Substitutions in a nanobody against an HxlR-type protein

The target is an HTH hxlR-type domain-containing protein from Actinomycetes.

Target sequence: MGLVRDVLARVGDKWTVLVITTLGDGPLRFTALHERIAGVSQRMLSQTLRSLTRDGLITRTAYAEVPPRVEYELTPLGRSLSDTVTHVVRWVQAHQIEIVHNREVFDGAGSAAP

Starting nanobody, numbered sequentially rather than by an antibody scheme: QVQLVESGGGLVQAGGSLRLSCTASGRTDDILIVAWFRQAPGKERDRVSAIILIFDETWYHDSVKGRFTISRDNAKNTVYLQMNSLKPEDTAVYYCAASTSLSGISESKMDYWGQGTQVTVSS

This is the structural model for those sequences.
């Protein structure tokens, strides 16, 4: 049960979604990911990559070069999660008019604090 | 089924500006990523810029960073490419492309393509 909650929290995380989307085009180094994902801090990107690696959604490969080259790559499991996130996004877009209308009704019905 | 129509191309002097538009019609709710590509005569098609719509997250090729800006107008189902400080090497046919998934921004990930609009930058 805790695993499901943890993975659902990852799916809703902006930086997780941007990392898996960006890696969809192939493996990248940390600096390339940082450059490509506007607004992400080095600390946040590092934390996100660690979490995704821990869950097996990406792999981290260190090549024995001088200097060492480290790349991150989406796994088949990570690609499967990307498809699931796409489905959730499409659900929201398909119901956007209804959700916005419901919010307007709620907000207009005097939901202001006492 | 999504149709993409580019506009705003033309002839401009070096240092000038153009704004390209990509207007989507059909099942536009399915679009998650929009990208601009360009192809100069005798060259391969290159990715110029992209936007991941749910986050307004943008990407730019190094050769255009600081000069080009991708943006969108949700009400018009339109994505723009503002091209400033144009150079002769920016001369190309510019294509708008769209993806219905979050699988990446590369050419192979695009599901729909416009017909292209010519941009010519003279010296």
């Amino acid at each position: 049960m805790g695993l499901v909650r943890d993975v659902l929290a990852r799916v809703g995380d902006k930086w997780t979604v941007l990392v898996i989307t960006t890696l969809g085009d192939g493996p990248l180094r940390f600096t390339a990911l940082h450059e490509r994902i506007a607004g992400v801090s080095q600390r946040m990107l590092s934390q996100t990559l660690r979490s995704l690696t821990r869950d097996g959604l990406i792999t981290r490969t260190a090549y024995a070069e001088v200097p060492p080259r480290v790349e991150y790559e989406l796994t088949p499991l990570g690609r499967s999660l990307s498809d699931t996130v796409t489905h959730v996004v499409r659900w929201v877009q398909a119901h956007q008019i209804e959700i916005v209308h419901n919010r307007e009704v709620f907000d207009g019905a005097g939901s202001a604090a006492p | 089924q999504v149709q993409l129509v580019e506009s705003g191309g033309g002839l401009v002097q070096a240092g000038g500006s153009l704004r390209l538009s990509c207007t989507a019609s059909g099942r536009t709710d399915d679009i998650l990523i929009v990208a601009w590509f360009r192809q100069a005569p005798g060259k391969e098609r290159d990715r110029v810029s992209a936007i991941i719509l749910i986050f307004d997250e943008t990407w730019y090729h190094d050769s255009v960073k600081g000069r080009f800006t991708i943006s969108r107008d949700n009400a018009k189902n339109t994505v723009y490419l503002q091209m400033n400080s144009l150079k002769p090497e920016d001369t190309a046919v510019y294509y708008c492309a769209a993806s219905t998934s979050l699988s990446g921004i590369s050419e192979s990930k695009m599901d729909y393509w416009g017909q292209g609009t010519q941009v010519t930058v003279s010296s």

Every structure and outcome here is a prediction model's view of the interface, not a lab measurement.

Taken as a pair, D30Q/T100L appears binding-neutral in the prediction. In CDR1, Asp30 grazes target Arg90, while Gln30 grazes target Gln93 instead. In CDR3, Leu100 keeps the backbone hydrogen bond to Arg90 but cannot make the one supplied by the Thr100 hydroxyl. A salt bridge from framework Lys65 to target Glu35 also goes, so neither lost contact seems essential. The starting design remains the incumbent, the best so far and the base for the next variant.

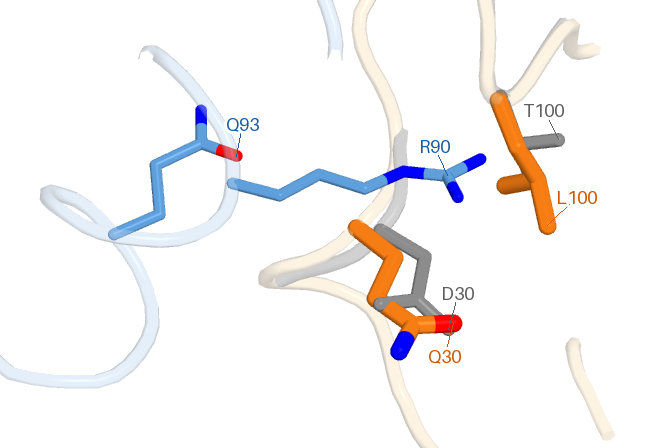
D30Q/T100L beside target Arg90 and Gln93, with old side chains in gray, new ones in orange and target residues in blue. Here and below, any dashes link polar atoms that lie close in one sampled model; the text goes by what most predictions agree on, which may be fewer bonds.

Here S103N/G104D is examined. Predicted binding is greatly diminished by it. The original CDR3 residues, Ser103 and Gly104, lie lightly against target Thr21 and Asp25, and the variant cannot be placed reliably on the target. Larger side chains may crowd the loop, or Asp104 may repel Asp25, but I can't separate the two substitutions.

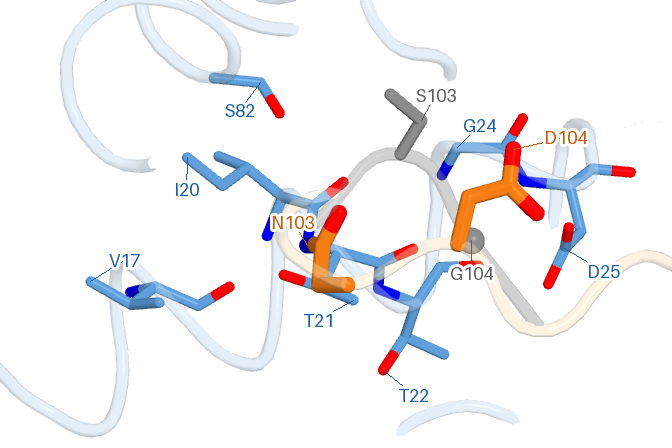
S103N/G104D laid onto the incumbent's pose, near target Thr21, Gly24, Asp25 and Ser82.

The I31V/I105M variant's predicted affinity is about the same, so the incumbent stays. In CDR1, Val31 brushes target Gln93 just as Ile31 does. In CDR3, position 105 hydrogen-bonds to target Asp25 through its backbone, which methionine supplies as well as isoleucine. The framework loses both an attraction (Lys65) and a possible repulsion (Asp62) with target Glu35.

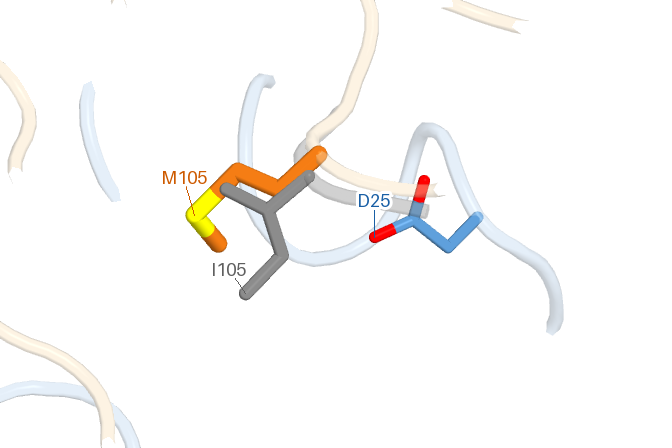
I105M next to target Asp25.

Here's my read on F55H: probably a large loss in predicted affinity. Phe55 in CDR2 rests against Lys14, Val17 and Leu18 on a target helix, and with histidine no convincing binding mode emerges. Valine, leucine and the hydrocarbon stretch of lysine make a greasy surface, which likely suits a phenyl ring much better than a smaller, polar imidazole.

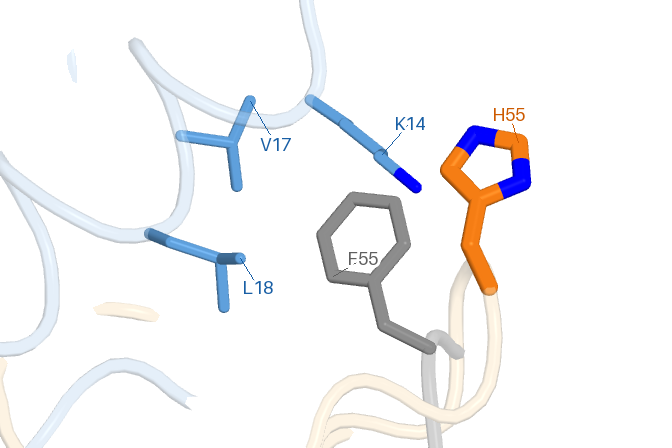
F55H with target Lys14, Val17 and Leu18.

Taken together, E57H/S103G appears to favor binding in the model and becomes the incumbent. In CDR2, His57 keeps Glu57's packing against target Leu18, Ile37 and Ala38, though here without the hydrogen bond to the Ala38 backbone. Gly103 in CDR3 makes the same light contacts as serine. A mostly neutral ring may suit that nonpolar patch better than a carboxylate, or glycine may relax CDR3; the contacts don't settle it.

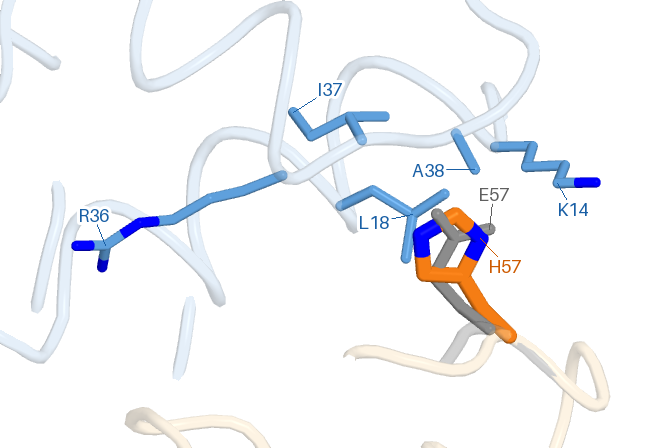
E57H with target Leu18, Arg36, Ile37 and Ala38.

Next comes L102S, and modelled binding is sharply diminished. The backbone of Leu102 in CDR3 hydrogen-bonds to target Thr21, Ser82 and Thr86, whereas the variant has no dependable placement. Serine has the same backbone groups, so I infer that the leucine side chain helps seat the loop among the target's nearby valines.

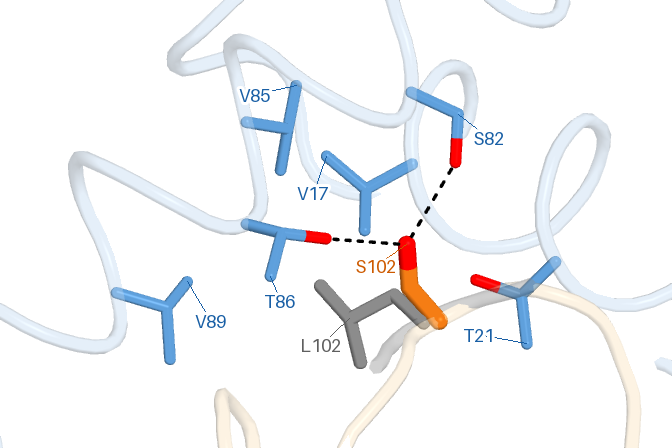
L102S among target Val17, Thr21, Ser82, Val85, Thr86 and Val89.

The L102H/G103H variant's computed affinity falls steeply. His102 keeps the backbone bonds to target Ser82 and Thr86, loses the one to Thr21, and adds a side-chain bond to Thr86 and packing against Val89. His103 bonds to target Asp83, and the binder's Ile31 backbone to target Gln93. These additions don't explain the drop, though the cost of fitting polar rings into this spot might outweigh them.

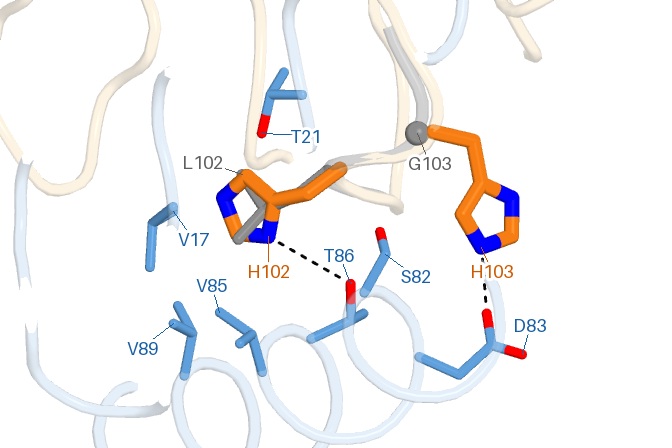
L102H/G103H with target Thr21, Ser82, Asp83, Thr86 and Val89.

My read on L32F is a probable loss in predicted affinity. In the incumbent, Leu32 of CDR1 lies against target Thr86, Val89 and Arg90. Phe32 touches all of these and reaches Gln93 too, while the binder's Lys65 bridge goes, as it does in neutral variants. I suspect the rigid, bulky ring fits this helix face less comfortably despite covering more of it.

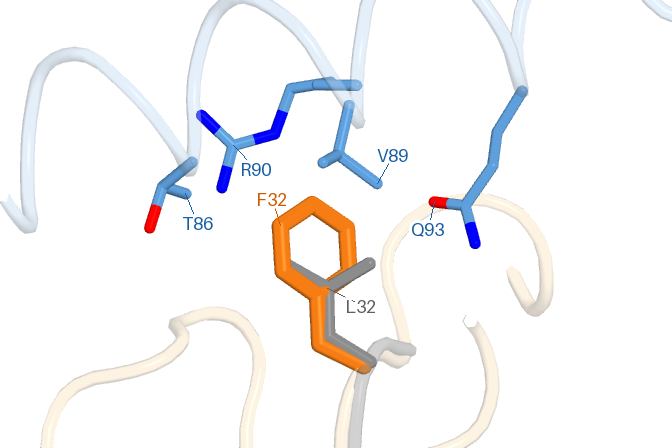
L32F against target Thr86, Val89, Arg90 and Gln93.

As a pair, T100S/I105K appears to disfavor binding in the prediction. Thr100's backbone bond to target Arg90 gives way to glancing contacts from Ser100. Lys105 keeps the backbone bond to target Asp25, but the binder's Lys109 loses its salt bridge to that residue. Removing threonine's branch could loosen CDR3, or the extra positive charge could unsettle Lys109.

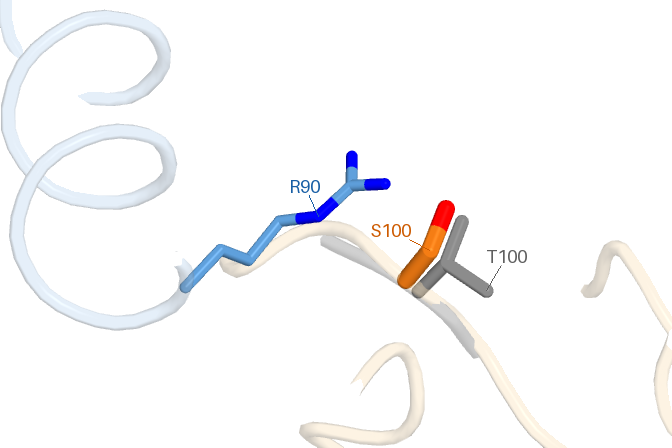
T100S beside target Arg90.

Here the substitution is H57L, and predicted binding is much diminished. Leu57 gives up histidine's packing against target Leu18, Ile37 and Ala38 and lies against Arg36 instead. The binder's Leu32 also loses its packing with target Thr86. Hydrophobicity alone seems insufficient at position 57, where a flat, polar group, which histidine and glutamate both offer, may fit the edge of the target loop better.

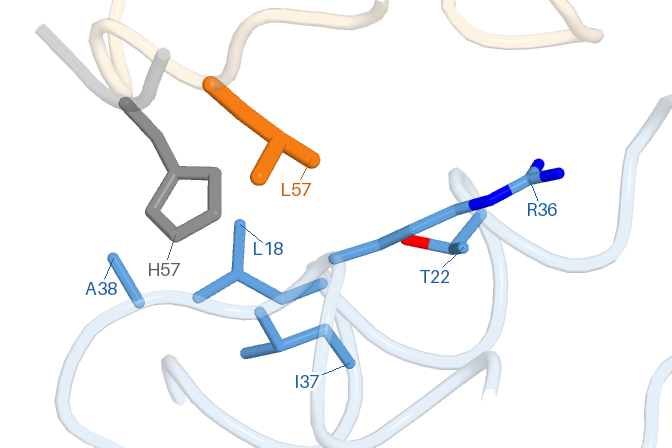
H57L with target Leu18, Thr22, Arg36, Ile37 and Ala38.

The L32Y variant's modelled affinity decreases greatly. Tyr32 retains leucine's contacts with target Thr86, Val89 and Arg90, and adds packing and a hydrogen bond with Gln93. Elsewhere, the binder's Lys65 and Lys109 both lose their salt bridges. As with phenylalanine, an aromatic ring here may nudge the nanobody out of position, at a cost the new hydrogen bond doesn't repay.

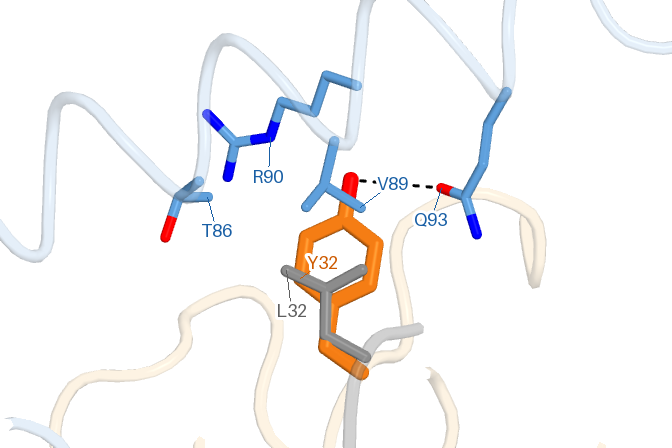
L32Y against target Thr86, Val89, Arg90 and Gln93.

Here's my read on I52R/G104S: probably a large loss in computed affinity. Ile52 in CDR2 sits against target Thr21, whereas Arg52 only skims Thr22. Ser104 gains a hydrogen bond to target Asp25, and the binder's Ile31 and Leu102 gain contacts too, while framework charge pairings with target Glu35 and Arg36 disappear. A long, charged side chain replacing compact packing is my main suspect, but losing the flexibility of Gly104 could also matter.

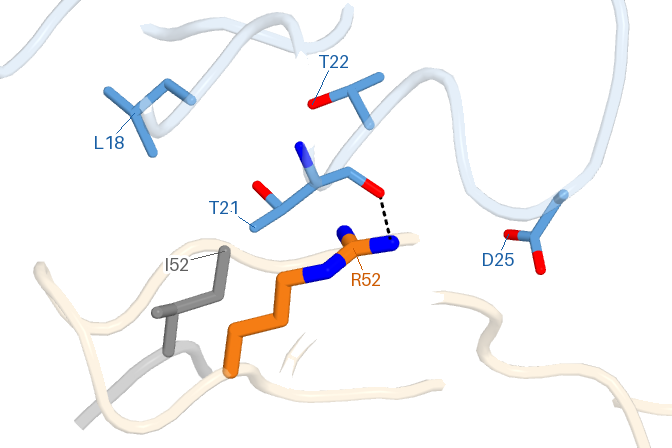
I52R near target Leu18, Thr21, Thr22 and Asp25.

Taken together, L32M/I52Y appears to strongly disfavor binding in the model. Met32 preserves leucine's contacts with target Thr86, Val89 and Arg90. Tyr52 trades isoleucine's packing for faint contact with target Thr21 and Thr22, and the binder's Lys109 bridge is lost. That again suggests a need for a compact aliphatic residue at 52, although neither substitution is tested alone.

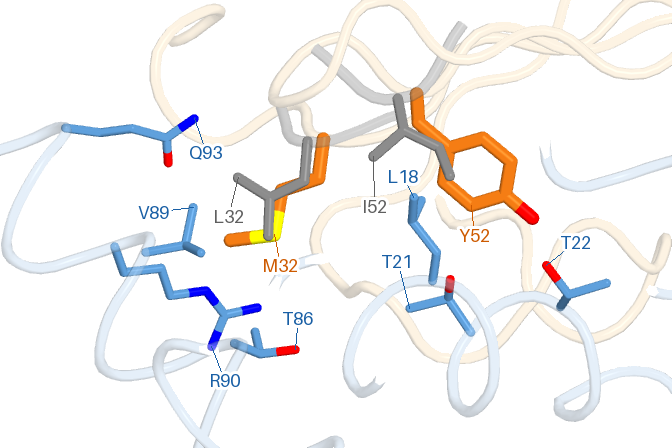
L32M/I52Y with target Thr21, Thr22, Thr86, Val89 and Arg90.

Here D29S is examined. Predicted binding is enhanced by it, and it joins E57H/S103G in the incumbent. Asp29 in CDR1 hardly reaches target Gln93, but Ser29 nestles against it and makes a backbone hydrogen bond, as does the binder's Ile31. Since the new bonds come from the main chain, the small, uncharged residue probably helps by letting the loop settle closer to the helix.

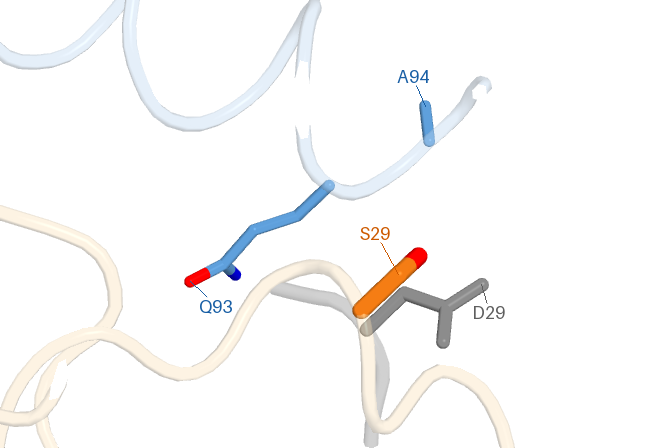
D29S beside target Gln93 and Ala94.

The I33T/F55H variant's predicted affinity drops sharply. In the incumbent, Ile33 of CDR1 only grazes target Thr21, while Phe55 covers target Lys14, Val17 and Leu18. The variant yields no trustworthy arrangement of the complex. F55H has that effect alone in the starting design, so this says little about threonine at 33.

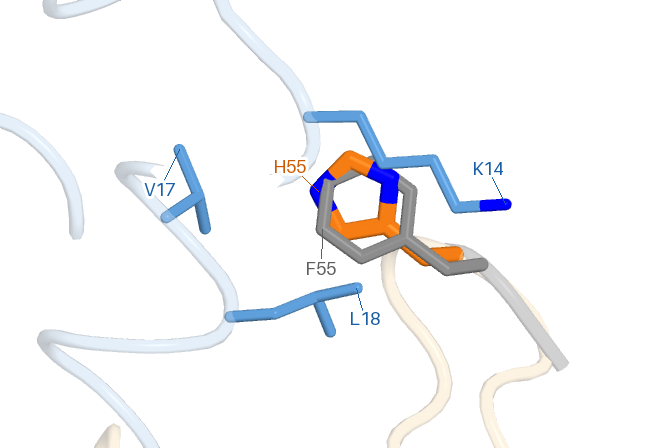
F55H beside target Lys14, Val17 and Leu18.

My read on S29D/L102G is probably a large loss in modelled affinity. The pair reverses the serine substitution beside target Gln93 and strips the side chain from Leu102, whose backbone bonds to target Thr21, Ser82 and Thr86. The model cannot place this variant with confidence. Both substitutions may contribute, and the resemblance to L102S fits the idea that leucine anchors CDR3.

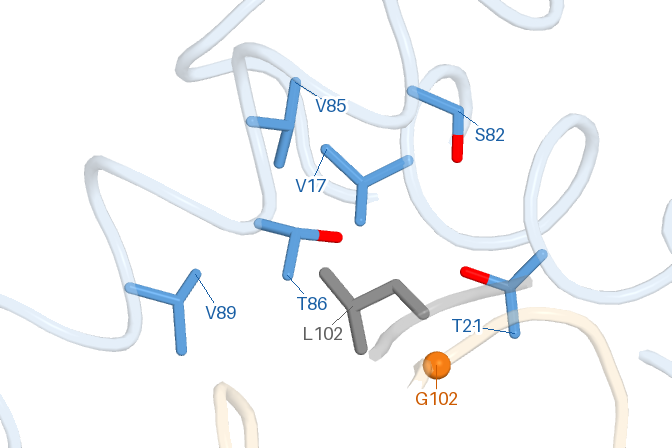
L102G among target Val17, Thr21, Ser82, Val85, Thr86 and Val89.

Taken on its own, L53F appears binding-neutral in the prediction and is not carried forward. Leu53 in CDR2 has no consistent target contact, and Phe53 merely brushes target Gln93, so there seems to be spare room here with little to gain. The salt bridge from the binder's Lys109 to target Asp25 also goes, which makes its loss a weak explanation for the earlier declines.

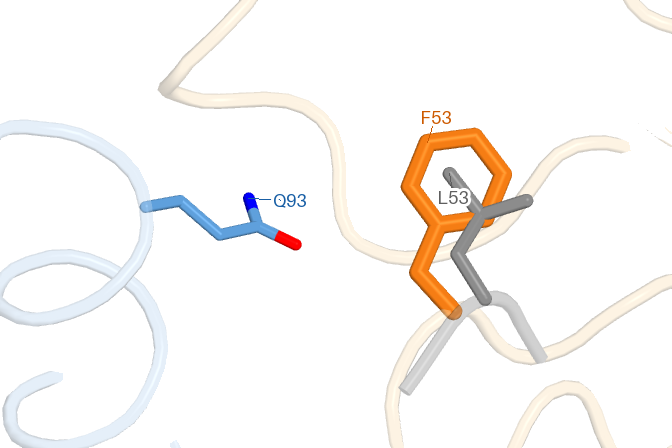
L53F near target Gln93.

With H57W, computed binding is diminished. In the current incumbent, His57 lies against target Leu18, Ile37 and Ala38 and also hydrogen-bonds to the Ala38 backbone. Trp57 holds on to Leu18 and Ile37 but loses both interactions with Ala38. The indole may be too large to sit neatly against the loop, while its retained packing could explain why it costs less than leucine.

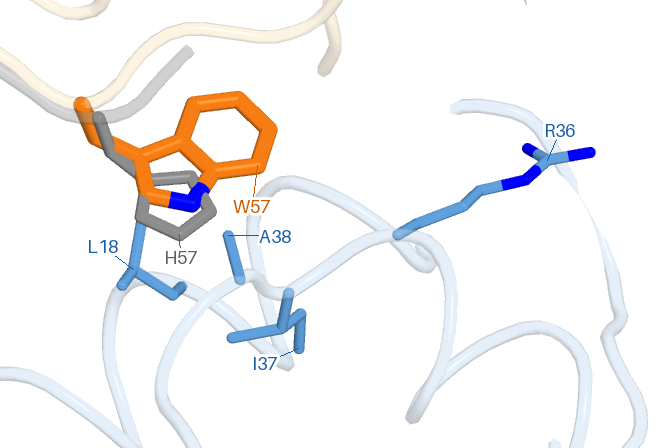
H57W with target Leu18, Arg36, Ile37 and Ala38.

The L32V/I105M variant's predicted affinity increases, and it becomes the incumbent. Val32 keeps leucine's packing with target Arg90 but gives up Thr86 and Val89, while the binder's Ser29 gains packing against target Ala94. Met105 preserves the backbone bond to target Asp25. A shorter residue at 32 may let CDR1 seat better, consistent with the losses for aromatic rings. I105M also appears in an earlier neutral pair, so I lean toward valine as the cause, but no variant isolates it.

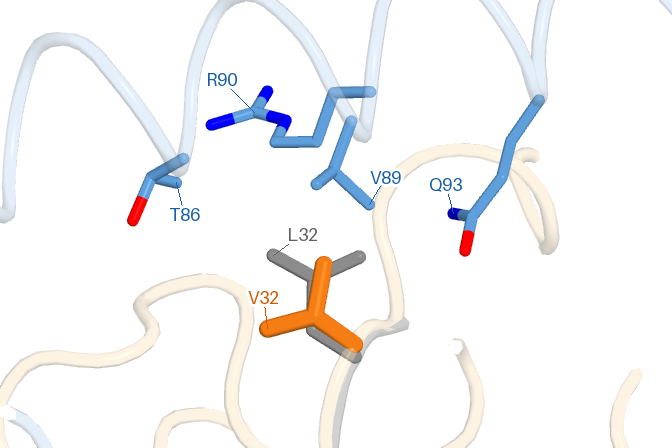
L32V against target Thr86, Val89, Arg90 and Gln93.

The best design overall is D29S/L32V/E57H/S103G/I105M, which has a confidently modelled interface and is predicted to bind far better than the start.

Final sequence: QVQLVESGGGLVQAGGSLRLSCTASGRTSDIVIVAWFRQAPGKERDRVSAIILIFDHTWYHDSVKGRFTISRDNAKNTVYLQMNSLKPEDTAVYYCAASTSLGGMSESKMDYWGQGTQVTVSS

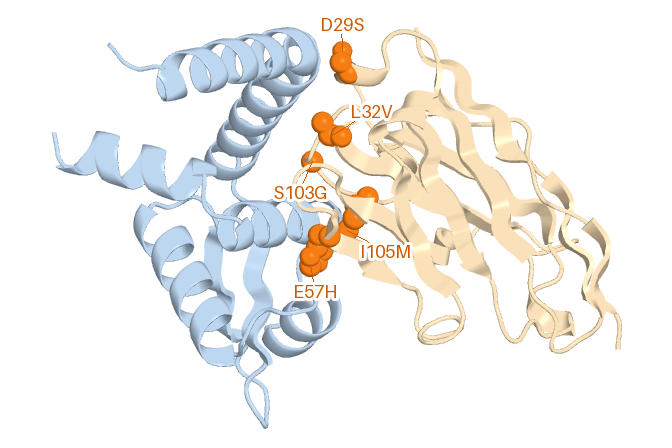
The whole final complex, with the target in pale blue, the nanobody in pale orange and side chains that differ from the start as orange spheres.

For a binder to this target, the predictions favor a hydrophobic center: Phe55 against target Lys14, Val17 and Leu18, and Leu102 against target Val85, with its backbone bonded to Thr21 and Thr86. A compact Ile52 against target Thr21 also looks preferable, though that evidence comes from paired substitutions. At binder position 57, a modest polar ring suits target Leu18, Ile37 and Ala38 better than leucine or tryptophan. The binder's Ile54 and Trp59 add packing against target Val89 and Arg36, respectively, but are untested.

Around that center, the predictions favor small residues that seem to let the loops approach closely. Ser29 and Val32 accompany CDR1 backbone bonds to target Gln93 and a salt bridge from Asp30 to target Arg90. In CDR3, glycines at 103 and 104 lead into a stretch where Ser106 and the backbone of residue 105, either isoleucine or methionine, hold target Asp25.

The predictions argue against histidine at 55 and aromatics at 32, and against polar or tiny residues at 102. With less certainty, they also disfavor bulky residues at 52 and larger side chains at 103 and 104. Extra hydrogen bonds alone are a poor guide, since several variants gain them and are still predicted to bind far more weakly.